# Substitutions in a nanobody against thioredoxin

The target is a thioredoxin, a small protein folded as a β-sheet flanked by helices. The site considered here combines a β-strand, a neighboring helix and nearby loops.

Target sequence: MSKFGELINAQVPVLIDFYTDWNESSVSMHPVIKDVAAALGDKAKVIKIDVDKNQELAEALRIKGLPTLMIYKEGQMIWRQSGELDANTIIGIVQEQFSL

Starting nanobody (VHH): DVQLVESGGGLVQPGGSLRLSCAASGFTFSKYYMGWFRQAPGKEREFIGGIFPSGIFAYYAVSVKGRFTISRDNSKNTLYLQMNSLRPEDTAVYYCAAARFVSSSNEEYYDYWGQGTLVTVSS

Folding the sequences together gives this model.
């Protein structure tokens, strides 16, 4: 099982932020992702992946827009969105996964 | 045969409201993630929001949040878009789309698409 495969097979939902340091929207999203992580606590894993340091993974996942946000549940991607999003929206999407 | 059929489009003045419907048939509607997209003349299709299969949670693009509301009625196999405080920049063809496994702003994840309904916001 790949290292990425192990990350997404957690017992809680996994939120992943694919970013770069040179992209304005990615930089703007850093504090948003921090607030999301604080709000979710142990109920979700929040992971940030630098696309420039993980180019093969980003290519395999067809990362085109930045930032790209994904939620995995039980090893399956159930949500993906490119671009900025506010913290309350992201929290709500992750929390929807708790009832399943 | 799978069908998604949008209706309710038309001409409306700025500041007005309009309610779109998307009637679904040929698949188990209640198991699908549903999304609304729109395409303005000469522009790429953009995601405006999605709703999870249960109908309890919907989410929106920043350009429409607070003005648009997505809902669904799984007993009627119908998806809805309530549009309020309409602006000229909301003029577009509006599409509903269905995805089995992934809710996304990326249209590549959607299996089924409607033909679209035109909304024109003009004085």
């Amino acid at each position: 099982m790949s290292k990425f495969g192990e990350l997404i097979n957690a017992q809680v939902p996994v939120l992943i932020d694919f970013y770069t340091d040179w992209n304005e929207s990615s930089v703007s999203m850093h504090p948003v992702i921090k607030d999301v992580a604080a709000a979710l606590g142990d109920k979700a894993k929040v992971i940030k992946i630098d696309v420039d340091k993980n180019q093969e993974l980003a290519e395999a996942l067809r990362i085109k827009g930045l930032p790209t946000l994904m939620i995995y549940k039980e090893g399956q991607m159930i949500w993906r969105q490119s671009g900025e999003l506010d913290a309350n929206t992201i929290i709500g999407i992750v929390q929807e996964q708790f009832s399943l | 045969d799978v069908q998604l059929v949008e209706s309710g489009g038309g001409l409306v003045q700025p500041g007005g409201s309009l309610r779109l419907s998307c009637a679904a048939s040929g698949f188990t509607f209640s198991k699908y993630y549903m999304g609304w997209f729109r395409q303005a003349p000469g522009k790429e299709r953009e995601f405006i929001g999605g709703i999870f299969p249960s109908g309890i949670f919907a989410y929106y693009a920043v350009s429409v949040k607070g003005r648009f509301t997505i809902s669904r009625d799984n007993s009627k196999n119908t998806l809805y878009l309530q549009m309020n405080s309409l602006r000229p920049e909301d003029t577009a063809v509006y599409y509903c789309a269905a995805a089995r496994f992934v809710s996304s702003s990326n249209e590549e994840y959607y299996d089924y698409w409607g033909q679209g309904t035109l909304v024109t916001v003009s004085s």

Residues are numbered sequentially along each chain, not by an antibody scheme. All structures and binding effects described here come from computed models of the complex, not from measurement. Each mutant is built on the current lead, the best design so far, and compared with it. We begin from a nanobody that cannot be placed reliably on the target.

## S103L

With S103L in CDR3, the modelled interface improves greatly. A defined complex emerges, in which L103 forms backbone hydrogen bonds with target I78 and R80 and rests against target W79. Serine has the same backbone groups, so leucine's nonpolar side chain probably helps settle the loop along the strand. This mutant becomes the current lead.

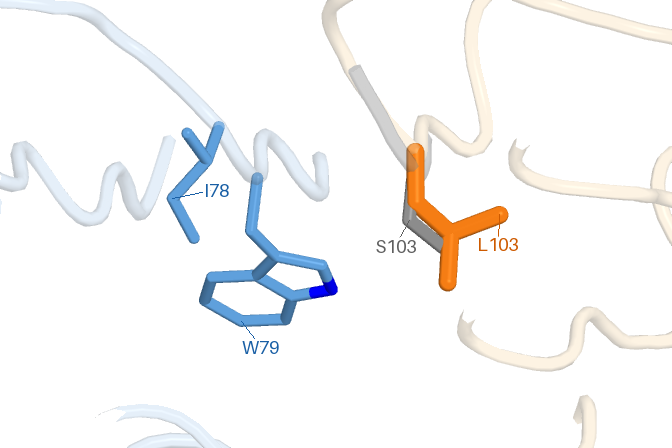
S103L near target I78 and W79, with the old side chain gray, the new one orange and target residues blue. The close-ups each come from a single predicted structure, whose polar contacts are dashed; some don't hold up in repeat predictions, and the text doesn't count them.

## F52I/I56L/L103I

The calculation strongly disfavors F52I/I56L/L103I. In the current lead, F52 of CDR2 lies against target I93 and E96, I56 grazes E96, and L103 holds the strand. The mutant has no reliable docking geometry. All three positions stay hydrophobic, which suggests that shape matters too.

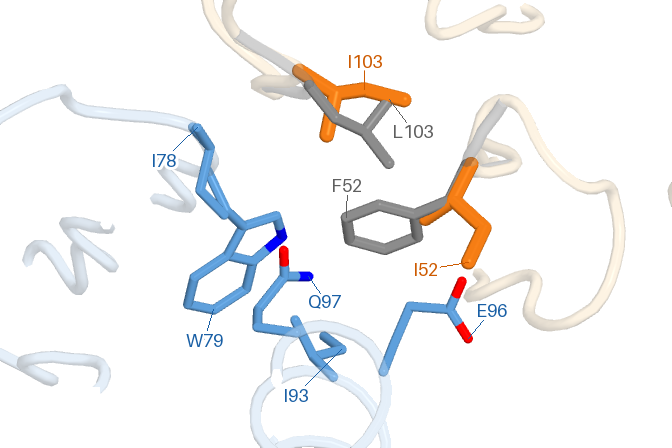
F52I and L103I laid onto the earlier pose, near target I78, W79, I93 and E96.

## Y59F/L103D/S105H

Y59F/L103D/S105H is predicted to weaken binding severely. It removes the hydroxyl of CDR2 residue Y59, which hydrogen-bonds to target W79 and Q81, and puts a charge where L103 meets the tryptophan. It also replaces S105, which bonds to the backbone of target R80 and S82. No dependable complex remains, and the three effects cannot be separated.

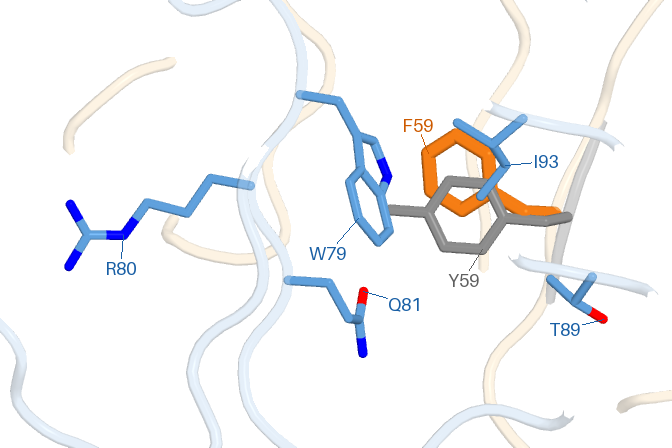
Y59F laid onto the earlier pose, among target W79, Q81, T89 and I93.

## I56R

I56R in CDR2 is predicted to strengthen binding. Isoleucine only brushes target E96, whereas the long, positively charged arginine forms a salt bridge with it. That pairing on the helix is the likely source of the gain, and R56 is carried forward.

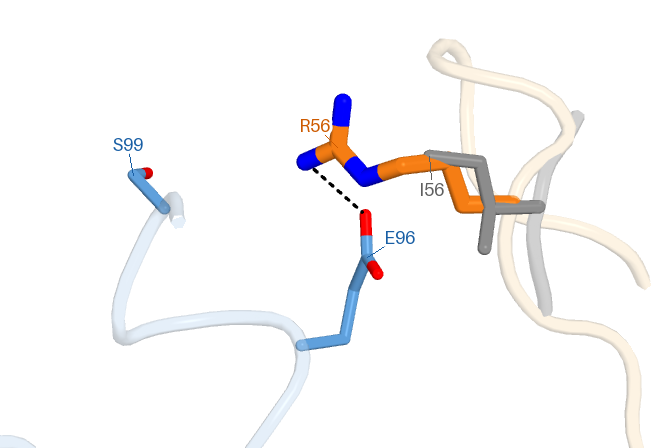
I56R beside target E96 and S99.

## F52S/F57L

The modelled interface deteriorates sharply with F52S/F57L. Both CDR2 rings cover target I93 and E96 in the current lead, and F57 also reaches target G92. Without them the nanobody finds no convincing placement, perhaps because too little nonpolar surface is left against the helix.

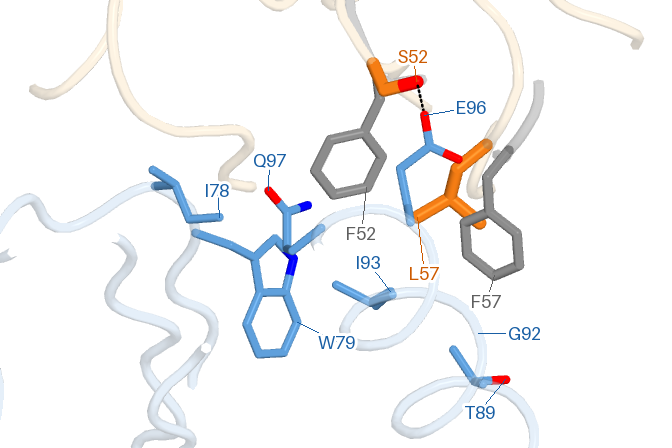
F52S and F57L with target W79, G92, I93, E96 and their neighbors.

## F101R/N106D

The calculation favors the CDR3 pair F101R/N106D. Binder residue 101 only skims target M77 and I78, before and after, and residue 106 has no consistent partner in either form. The contacts do not explain the gain. Both substitutions enter the current lead.

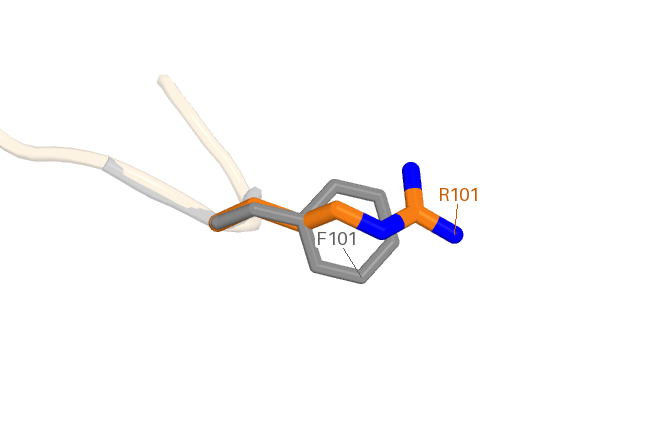
F101R, with no target residue close enough to be drawn.

## L103M

L103M is predicted to weaken binding. Methionine keeps the backbone bonds to target I78 and R80 and still touches target W79. Its more flexible chain may fit the tryptophan less snugly, although the contacts show no difference. Leucine stays.

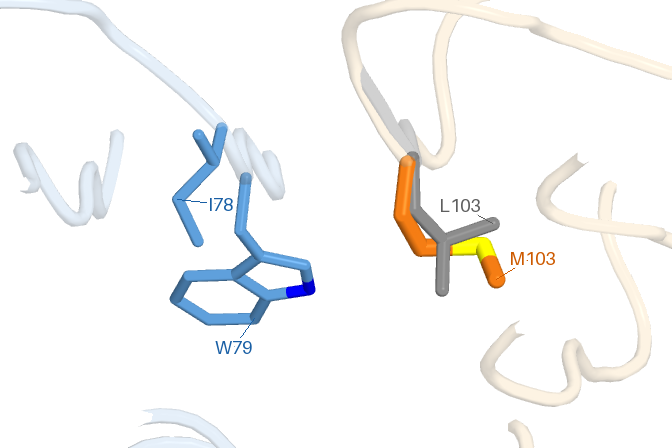
L103M against target I78 and W79.

## S54G

S54G in CDR2 leaves predicted binding essentially unchanged. Serine hydrogen-bonds to target E96, while glycine makes no lasting contact. The bond apparently adds little, as is common where water can take a partner's place. The current lead retains S54.

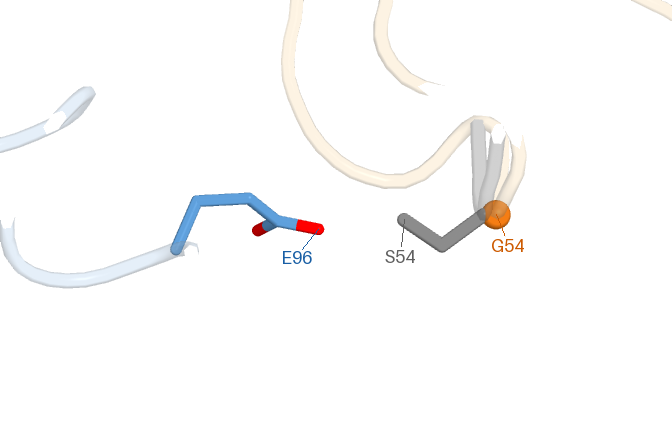
S54G next to target E96.

## R56T/F57V/S105D

With R56T/F57V/S105D, the modelled interface improves. T56 trades the salt bridge to target E96 for a hydrogen bond, and V57 keeps contact with target I93 and E96 but not G92. In CDR3, D105 gives up a backbone bond to target R80, keeps the one to the S82 backbone, and adds hydrogen bonds to target Q81 and S82. Binder F52 also gains contact with target W79, and binder Y59 with target Q81.

A carboxylate is a good acceptor for amide and hydroxyl donors, so D105 may offset the losses, but no substitution can be credited alone. All three are carried forward.

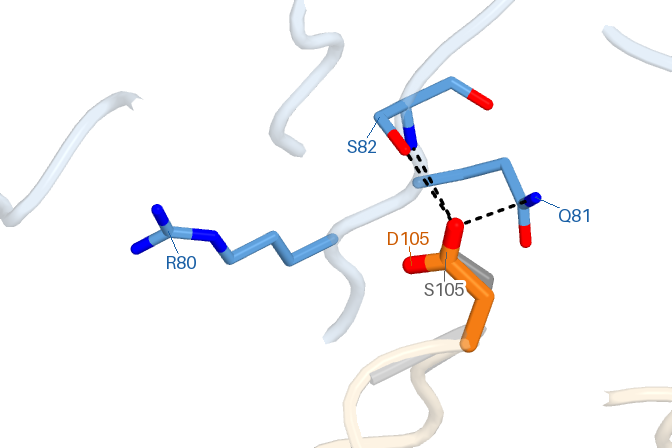
S105D beside target R80, Q81 and S82.

## L103I

On its own, L103I is disfavored by the calculation. The backbone bonds to target I78 and R80 and the contact with W79 persist, but binder F52 parts from target W79 and binder Y59 from target T89. Branching closer to the backbone may shift how the whole nanobody sits.

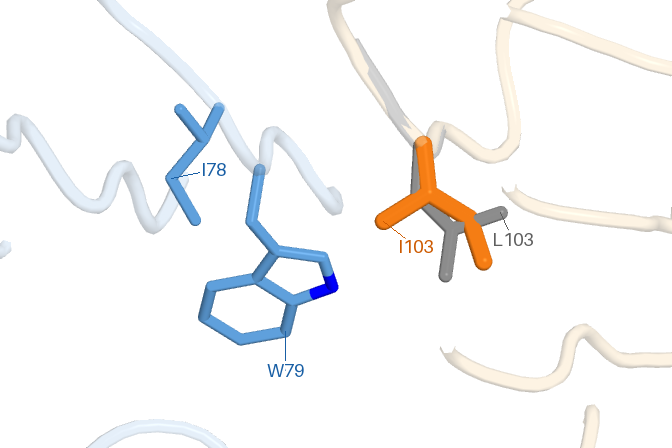
L103I against target I78 and W79.

## T56K/Y59F/L103Y

T56K/Y59F/L103Y makes the modelled interface deteriorate greatly. K56 hardly reaches target E96, so a positive charge here does not guarantee a salt bridge. F59 loses the hydrogen bonds to target W79 and Q81 and now lies only against Q81 and L85. Y103 keeps its backbone bonds but leaves target W79 for Q97.

Binder V102 also loses target I78 and W79, and framework K65 loses its bond to target T89. The retreat from the tryptophan plausibly explains much of the damage.

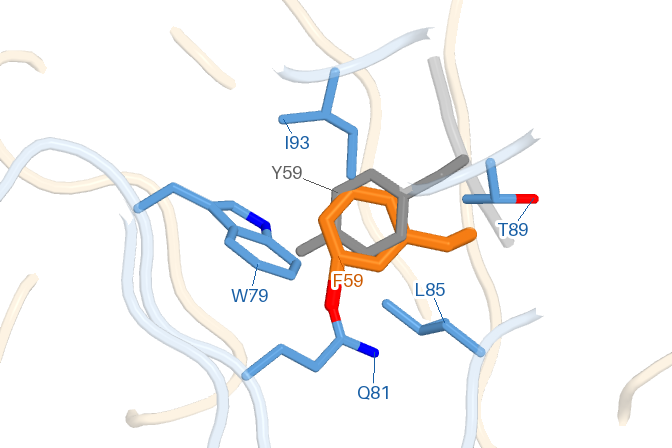
Y59F among target W79, Q81, L85, T89 and I93.

## S54D/R101T

S54D/R101T is predicted to weaken binding considerably. D54 gains a hydrogen bond to target Q97 but brings its negative charge close to target E96. Neighboring CDR2 contacts rearrange: F52 leaves E96, T56 no longer bonds to it, and V57 leaves target I93. Binder residue 101 stays marginal. Repulsion is a reasonable inference, though removing R101 may also contribute.

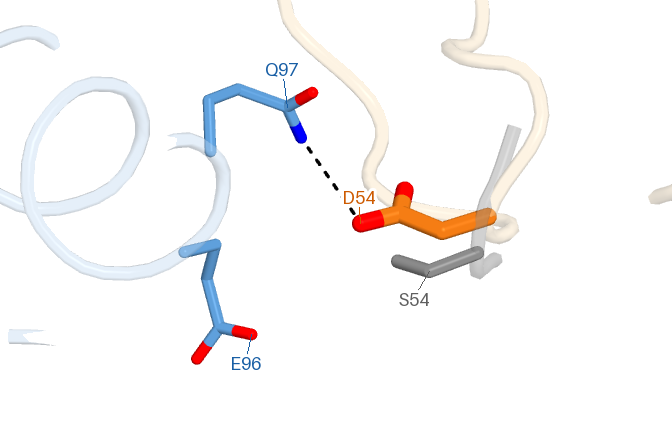
S54D near target E96 and Q97.

## F52Y/V57S/Y109E

F52Y/V57S/Y109E is heavily disfavored, and the calculation yields no trustworthy complex. In the current lead, F52 and V57 cover target I93, while Y109 of CDR3 lies against target M77 and R80 and hydrogen-bonds to the arginine. Each substitution makes a packing residue more polar, which may undermine both patches at once.

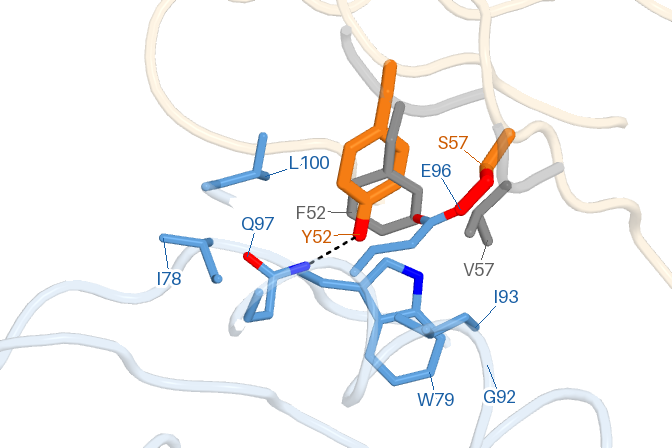
F52Y and V57S with target W79, I93, E96, Q97 and their neighbors.

## T56I

The calculation is about neutral on T56I. Isoleucine gives up the hydrogen bond to target E96, while binder V57 gains contact with target G92. As at binder position 54, an uncharged partner for the glutamate appears dispensable. T56 remains in the current lead.

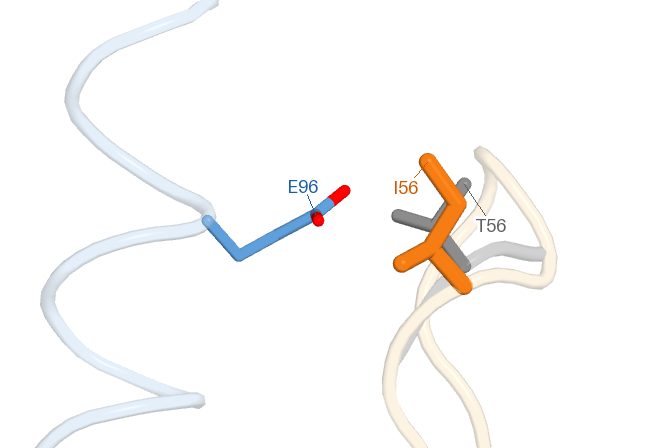
T56I next to target E96.

## F52Y/S104G

With F52Y/S104G, the modelled interface deteriorates markedly. Y52 stays on target I93 and E96 and bonds to Q97, but loses W79. In CDR3, S104 touches target R80 and bonds to its backbone, whereas G104 makes only glancing contact, and binder Y109 lets go of R80 too. The added hydroxyl may displace the ring, glycine may loosen the loop, or both.

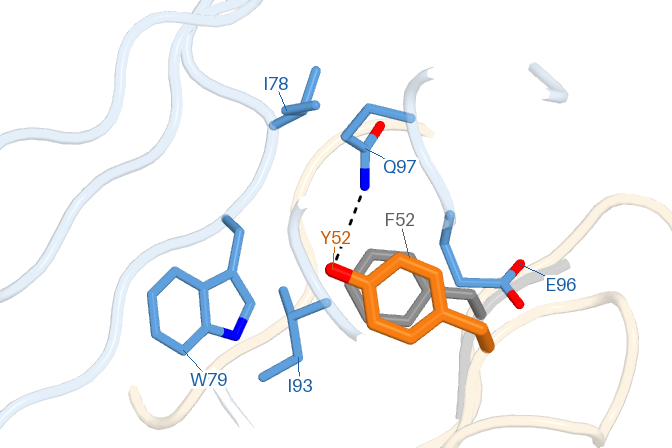
F52Y among target I78, W79, I93, E96 and Q97.

## S54G/E108S/Y109R

S54G/E108S/Y109R is predicted to weaken binding greatly. R109 replaces the tyrosine's contacts with target M77 and R80 with a positive charge close to R80, and binder Y59 loses target T89. Because S54G alone was neutral in an earlier lead and E108 only grazes target R62, Y109R is the main suspect, though it is not tested alone.

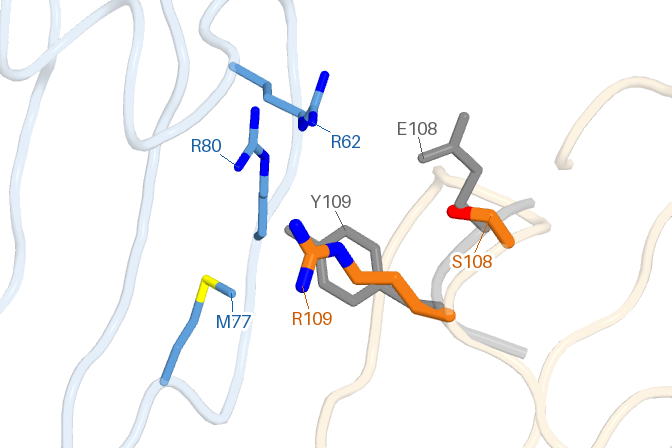
E108S and Y109R near target R62, M77 and R80.

## V57N/R101Y

The calculation disfavors V57N/R101Y. N57 bonds to the backbone of target G92 and still touches E96, but gives up I93, and binder Y59 loses target T89. Y101 stays peripheral, like the arginine it replaces. The new polar bond may not repay the lost nonpolar contact, although either substitution could be responsible.

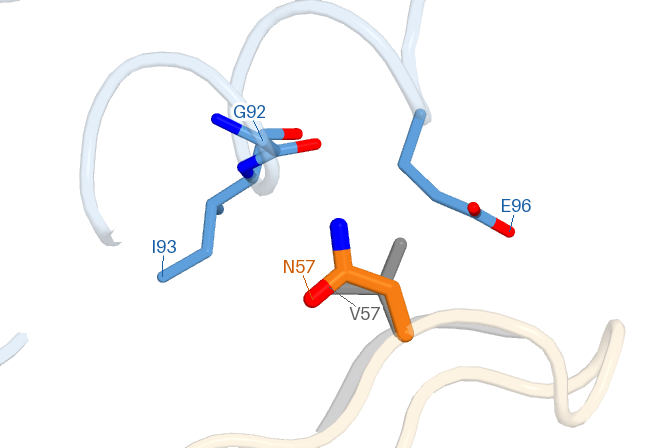
V57N beside target G92, I93 and E96.

## The resulting design

The best design overall is the lead established by R56T/F57V/S105D. Relative to the start it carries I56T/F57V/F101R/S103L/S105D/N106D, and its modelled interface is far better and confidently placed.

Final sequence: DVQLVESGGGLVQPGGSLRLSCAASGFTFSKYYMGWFRQAPGKEREFIGGIFPSGTVAYYAVSVKGRFTISRDNSKNTLYLQMNSLRPEDTAVYYCAAARRVLSDDEEYYDYWGQGTLVTVSS

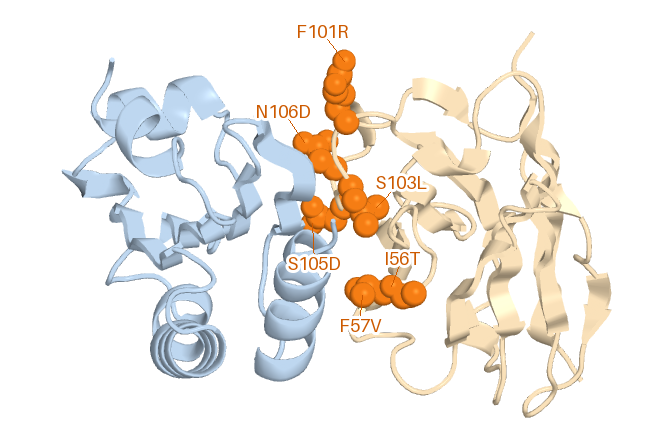
The final complex, with the target pale blue, the binder pale orange and side chains that differ from the start as orange spheres.

## What this target wants from a binder

Along the target strand, the predictions favor a CDR3 that pairs backbone to backbone with I78 and R80 and covers W79. Leucine is the best residue tried at binder position 103, ahead of even methionine and isoleucine. Around it, V102 adds nonpolar contact, S104 and aromatic Y109 hold target R80, and D105 accepts hydrogen bonds from target Q81 and S82.

Toward the helix, they favor phenylalanine at binder position 52 and a nonpolar residue at 57, both over target I93. Tyrosine at 59 spans helix and strand, bonding to target W79 and Q81, and framework K65 forms a salt bridge with target D86. Neutral hydrogen bonds to target E96 from positions 54 and 56 each appear optional, while arginine at 56 is favored over isoleucine where tested.

The calculations argue against an acid near target E96, a base near target R80, polar replacements for packing residues, and changes that uncover target W79. These warnings come mostly from combined substitutions, so they are firmer as patterns than as verdicts on single residues.